Designing a minibinder against an Lrp/AsnC family regulator

The target, an Lrp/AsnC family transcriptional regulator from Alphaproteobacteria: MDDFDKALLRLVQRDARLTHDALAEKVSLSPSAVRRRLKVLRESGVIERDVSLLDPSALGVTVIVQVRFDKESHDTYRAFKQQMLSLPQIVQCYSVTGDVDFILVGHFPSLEAYDLFVEEHLLSNDALARSTTNVVTGRIKFETAVPV

The starting binder, of 93 residues: GRRERRIFFFETSRGRYFLKVLDYDLDDDGEDSSASLTSYAVDEDEFRRLKRRVEDRPTYNLGDDAASRENLRLALRNLFELAREIRRRRARQ

Computed backbone of the complex, before any changes:
């Protein structure tokens, strides 16, 4: 990956709607060269996918959840990961180092939906030792771009 | 500001026992207010022993029915409402 590819990545990760012509002008390439380079970057998986980002604040409440298990086993963690992958309310799930095993981010339309989710999916897990929920009061910074 | 801790004794429909701890720090102007809810799994003997012996002021102030589903539901509603109020204030600033 050369400096032209890096310049393209810096631009497209912030605005995927930029045309090949606009990109070509900004990075001093021909539009056909831009098209070829972007094709390679997508096929290799460096550009994973294009999505629209929504503002979730009008849709409900966001929570951050820390989860710790009493009994670590590769089956317990594997089952939990599969469960989290299947639940649309959980939009991020991180395996972490330190005092907890996982950090989750979830969106819920109501208090009742959150209460039911926790009891059904977290408290029901026999290996769960602790979960801590913090309600997000402000999304001060949310950035998908990475330093290239 | 005020720091408060409320403790609930919670039994799930599947016979698991949790100590739920609601911690919140109320800033006088609301700018730095925070809240968290932690569920600690406990076994039945510990659950019943703690419930009998706990003279924790938040639990004692909520009465002996602090472990009831209704009291927990109210506390969760208050937590979400606090978060929504803080968001409304920050959106105006």

The site combines a strand with a neighbouring hydrophobic surface. The binder's third strand forms backbone hydrogen bonds with target A129, S131 and T133. Its second helix lies against target L111, Y114 and V135, offering arginines to the acidic D115 and E119, while its first two strands cover target L123. All structures and binding effects here are computed, not measured, and may be mistaken.

Each step makes one or more replacements in the baseline, the best design so far.

1. Problem: What happens to binding when the binder carries A67G? Solution: It is predicted to stay level. Neither residue at this second-helix position has a steady target contact. Elsewhere, binder R77 trades packing against target L111 for a salt bridge to E112, and binder F80 leaves target Y114. The baseline keeps alanine.

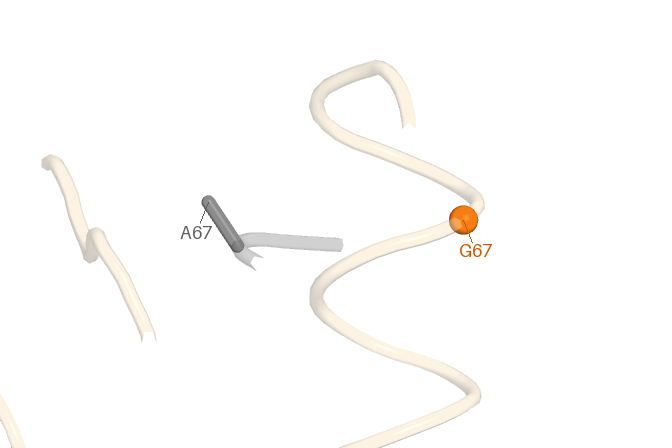
A67G, with the old binder overlaid on the new pose; old side chains are gray, new ones orange and target residues blue, though none is near enough to appear here. Dashes in these pictures mark polar contacts in a single prediction; the text follows the consensus of the predictions, so the two can differ.

2. Problem: Is complex formation favoured or disfavoured by F8M+R77K? Solution: Favoured, in the prediction. Position 8, on the first strand, has no lasting target contact before or after, and lysine 77 rests against target L111 as arginine did. The contacts do not explain the gain, and neither replacement can be credited alone. Both enter the baseline.

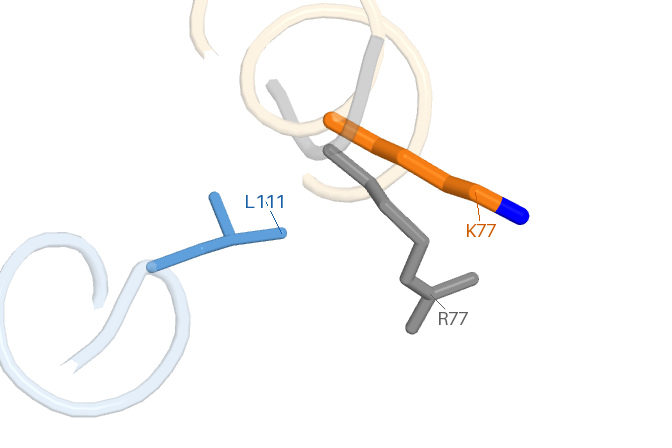
R77K beside target L111.

3. Problem: Does D27P leave binding unchanged? Solution: No, predicted binding goes down. This loop position engages the target in neither form, and binder R90 even gains a hydrogen bond to the backbone of target T137. Proline may restrict the loop unfavourably. Aspartate stays.

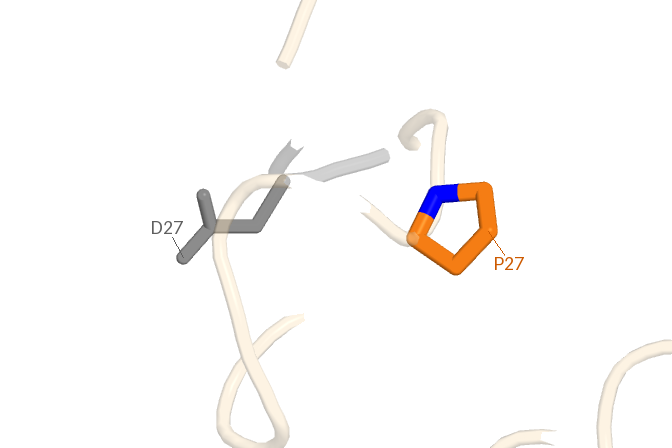
D27P, with the old binder overlaid on the new pose and no target residue nearby.

4. Problem: Would the binder bind better or worse after L79N? Solution: Worse, as modelled. Leucine on the second helix packs against target V135, and asparagine loses that contact; binder L76 also parts from target D115. A shorter, polar side chain seems a poor partner for valine. The baseline stands.

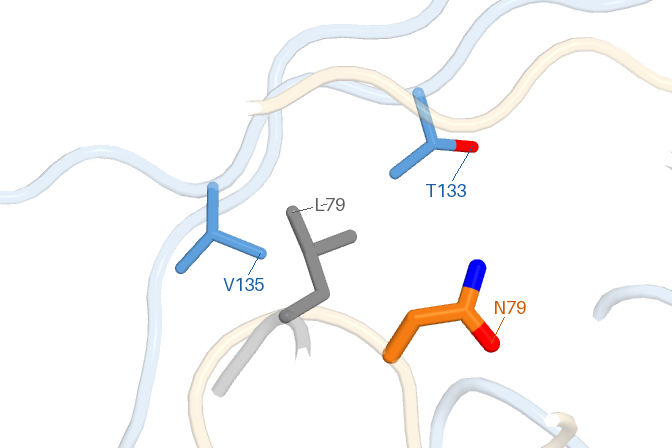
L79N with target T133 and V135.

5. Problem: Would L79V compromise the binder's hold on the target? Solution: Yes, a weaker hold is expected. Valine still touches target V135, but despite some new contacts elsewhere, binder R69 loses its salt bridge to target E119 and binder R90 its hydrogen bond to target T137. Hydrophobicity alone appears insufficient; leucine's longer reach and greater liking for helices may both matter. L79 remains.

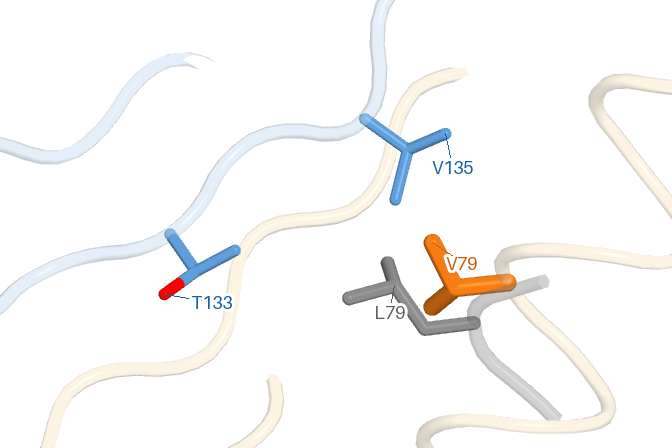
L79V with target T133 and V135.

6. Problem: Would the L37A variant hurt the binder's grip? Solution: Yes, it is predicted to weaken binding. This third-strand residue keeps its backbone hydrogen bond to target T133, while contacts shift elsewhere, with binder T12 leaving target L123 and binder R69 leaving target E119. Alanine is small and a poorer strand former, so it may support the pairing strand less well. Leucine is kept.

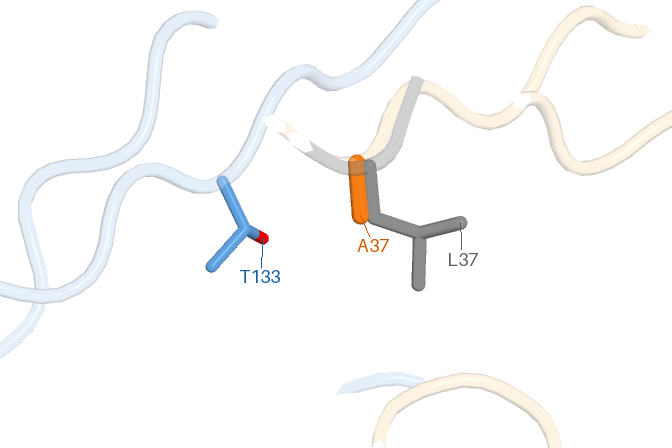
L37A opposite target T133.

7. Problem: What happens to binding when the binder carries A35N? Solution: It is expected to deteriorate. Both residues make the same backbone hydrogen bond from the third strand to target N134, so the contacts leave the loss unexplained. The baseline retains A35.

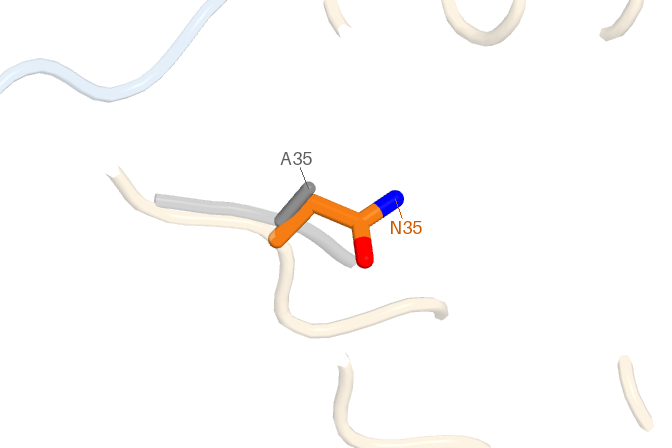
A35N, with no target residue close enough to draw.

8. Problem: Is complex formation favoured or disfavoured by S39I? Solution: Favoured, by computation. Serine on the third strand offers only backbone pairing with target S131. Isoleucine preserves this and adds packing against target L123, plausibly helping because a branched, nonpolar side chain suits both a strand and a leucine neighbour. Among other shifts, binder R16 gains a salt bridge to target D126, while contacts with target L128 fall away. S39I joins the baseline.

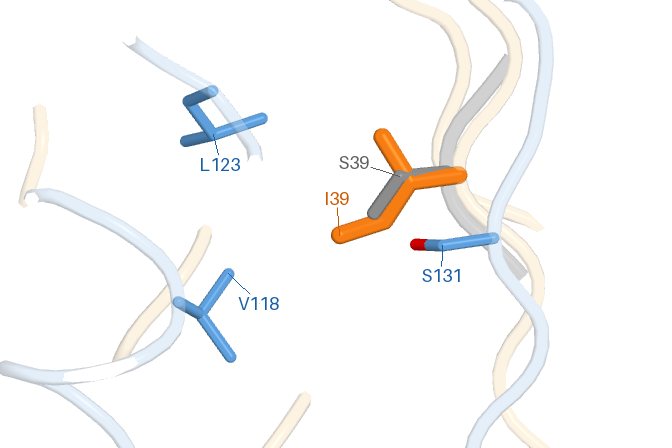
S39I among target V118, L123 and S131.

9. Problem: Does R73L leave binding unchanged? Solution: Yes, predicted binding is about the same. Arginine on the second helix leans on target D115; leucine touches both D115 and L111, and binder R69 gains a salt bridge to target D115. Added contacts need not bring an advantage, and the baseline keeps R73.

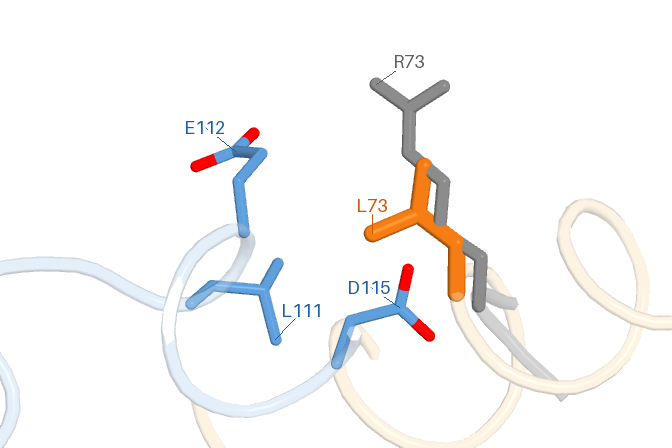
R73L near target L111, E112 and D115.

10. Problem: Would the binder bind better or worse after R16H+Y40E? Solution: Worse, according to the prediction. On the second strand, arginine 16 makes a salt bridge to target D126 and a hydrogen bond to the backbone of target L123; histidine makes neither. On the third strand, glutamate 40 meets target R130 as tyrosine did. Losing arginine's reach and charge is a plausible cause, but the two replacements are not separated. Neither is kept.

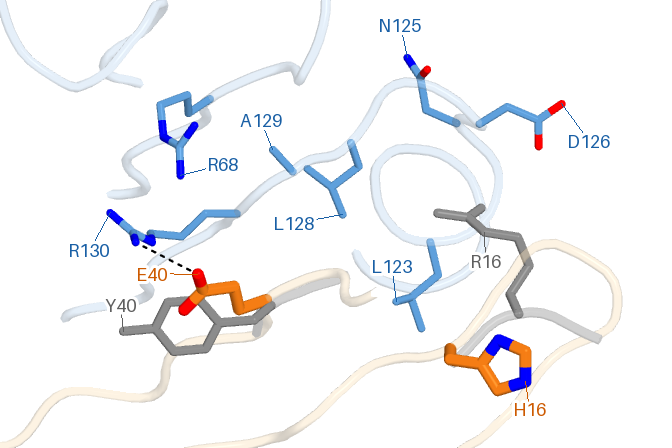
R16H+Y40E with target residues including L123, D126 and R130.

11. Problem: Would R57P compromise the binder's hold on the target? Solution: Unlikely; the hold is predicted to tighten. Neither residue in this loop contacts the target steadily, and the interface contacts are unchanged. Proline might stiffen a useful loop shape, though that is only an inference. R57P is carried forward.

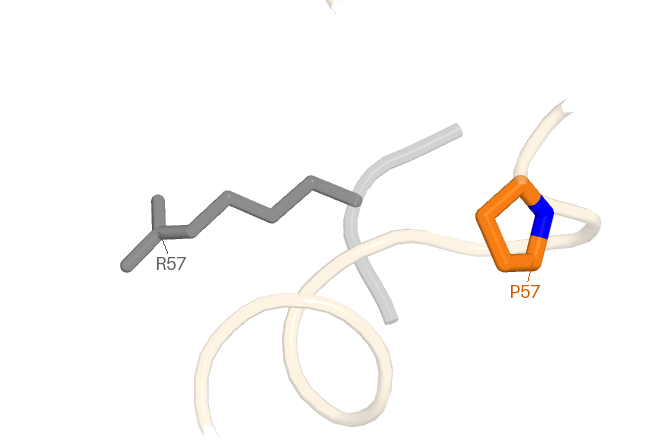
R57P, with the old binder overlaid on the new pose and no target residue nearby.

12. Problem: Would the L62I variant hurt the binder's grip? Solution: Yes, modelled binding weakens. This loop position has no steady target partner either way. Binder L72 gains contact with target V118 while binder R73 loses target D115, an exchange that does not clearly explain the result. Leucine stays.

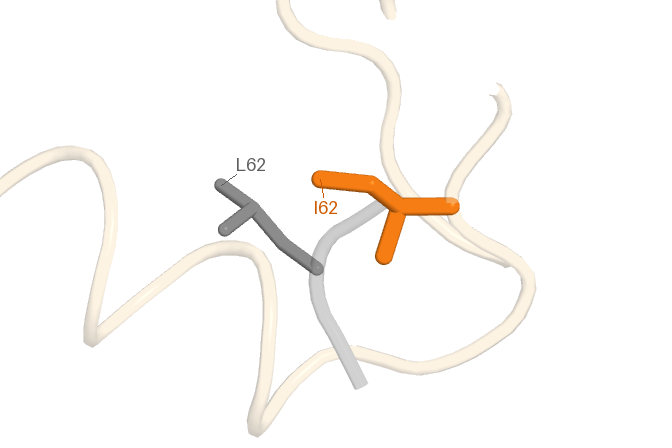
L62I, with the old binder overlaid on the new pose and no target residue in range.

13. Problem: What happens to binding when the binder carries F18E+L37Y? Solution: It is predicted to deteriorate sharply. In the baseline, F18 on the second strand covers target L123, and L37 pairs with target T133. The variant cannot be placed reliably on the target, so its contacts are unknown. A charge beside a hydrophobic patch, a bulky ring on the pairing strand, or both could be responsible. The pair is discarded.

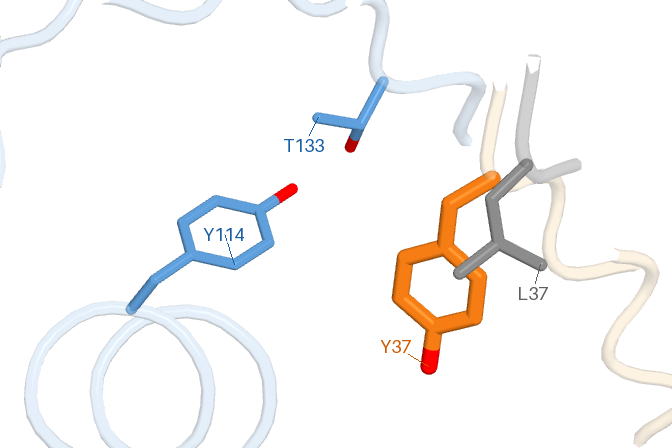
L37Y with target Y114 and T133.

14. Problem: Is complex formation favoured or disfavoured by K20L? Solution: Favoured, as modelled. Position 20, on the second strand, makes no steady target contact with either side chain. However, binder F10 now meets target L123, binder L72 meets target V118, and binder R73 forms a salt bridge with target E112, although binder L76 leaves target L111. Leucine may act indirectly by settling the binder's own packing. K20L enters the baseline.

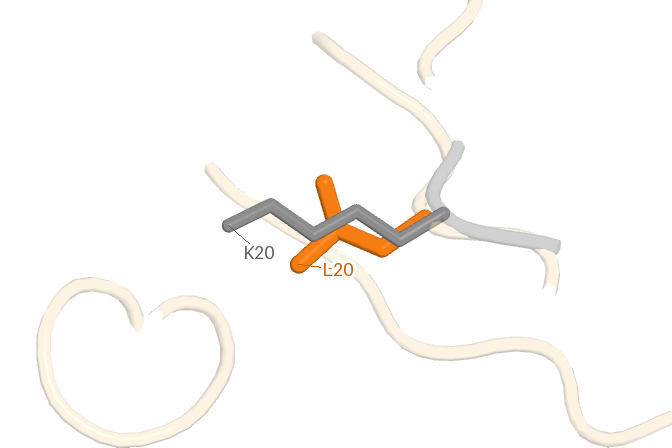
K20L, with no target residue close enough to draw.

15. Problem: Does F18M leave binding unchanged? Solution: Yes, it is expected to hold steady. Methionine covers target L123 as phenylalanine does, although binder R16 loses its salt bridge to target D126. This suggests that a sizeable nonpolar side chain suffices here without an aromatic ring. The baseline keeps F18.

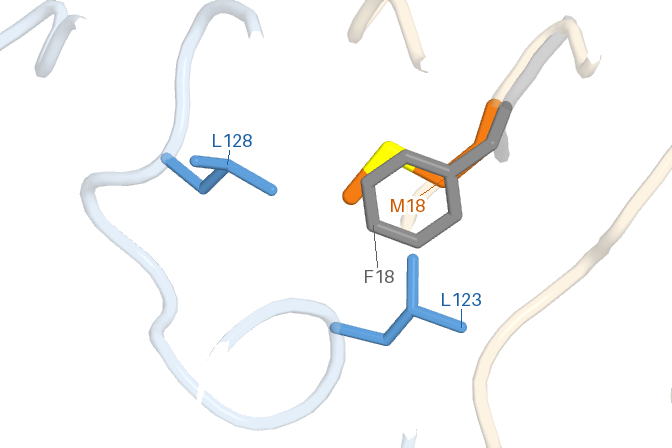
F18M beside target L123 and L128.

16. Problem: Would the binder bind better or worse after I39V+R90F? Solution: Worse, by prediction. Valine 39 preserves the packing against target L123 and the pairing with target S131. On the second helix, phenylalanine 90 cannot make arginine's hydrogen bond to target T137. Hydrogen bonds from binder R87 to the target's T137 backbone and from binder S36 to target N134 also vanish, though binder I86 now touches T137. The lost polar contacts may be responsible, but so may the smaller valine. Neither replacement is adopted.

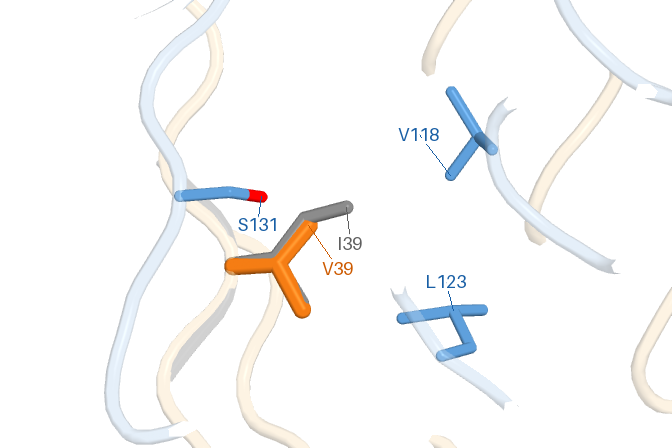
I39V among target V118, L123 and S131.

The best design carries F8M+K20L+S39I+R57P+R77K. It is predicted to bind far better than the start, with a confidently modelled interface.

Its sequence: GRRERRIMFFETSRGRYFLLVLDYDLDDDGEDSSASLTIYAVDEDEFRRLKRRVEDPPTYNLGDDAASRENLRLALKNLFELAREIRRRRARQ

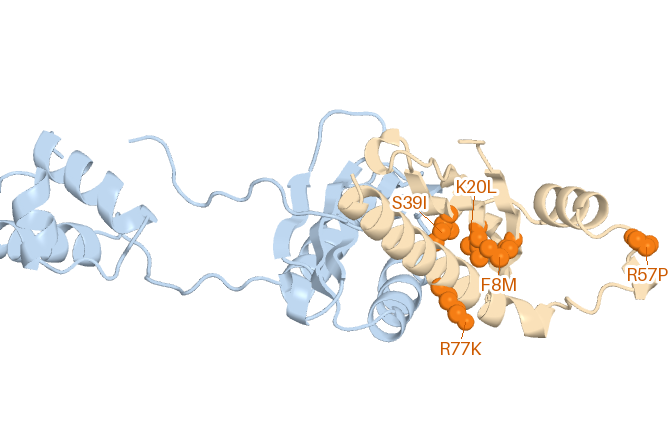
The final complex, with the target pale blue, the binder pale orange and side chains that differ from the start as orange spheres.

What, then, does this target want? The predictions favour a binder strand whose residues 37, 39 and 41 pair with the backbone of target T133, S131 and A129. Side chains matter even there: leucine is preferred to alanine at 37, alanine to asparagine at 35, and isoleucine to serine at 39. Binder I39, F10 and a large nonpolar residue at 18 together cover target L123. Along the helix, binder L72, L76, L79, F80 and A83 supply hydrophobic partners for the target surface around V118, Y114 and V135.

At the rim, the favoured design sets binder R16 against target D126, binder R69 against target E119, and binder R87 and R90 against target T137, while position 73 accepts arginine or leucine. Away from direct contact, the predictions prefer leucine at binder position 20 and proline at 57. They argue against asparagine or valine at 79, proline at 27, isoleucine at 62, the paired replacements that remove R16 or R90, and above all glutamate at 18 combined with tyrosine at 37.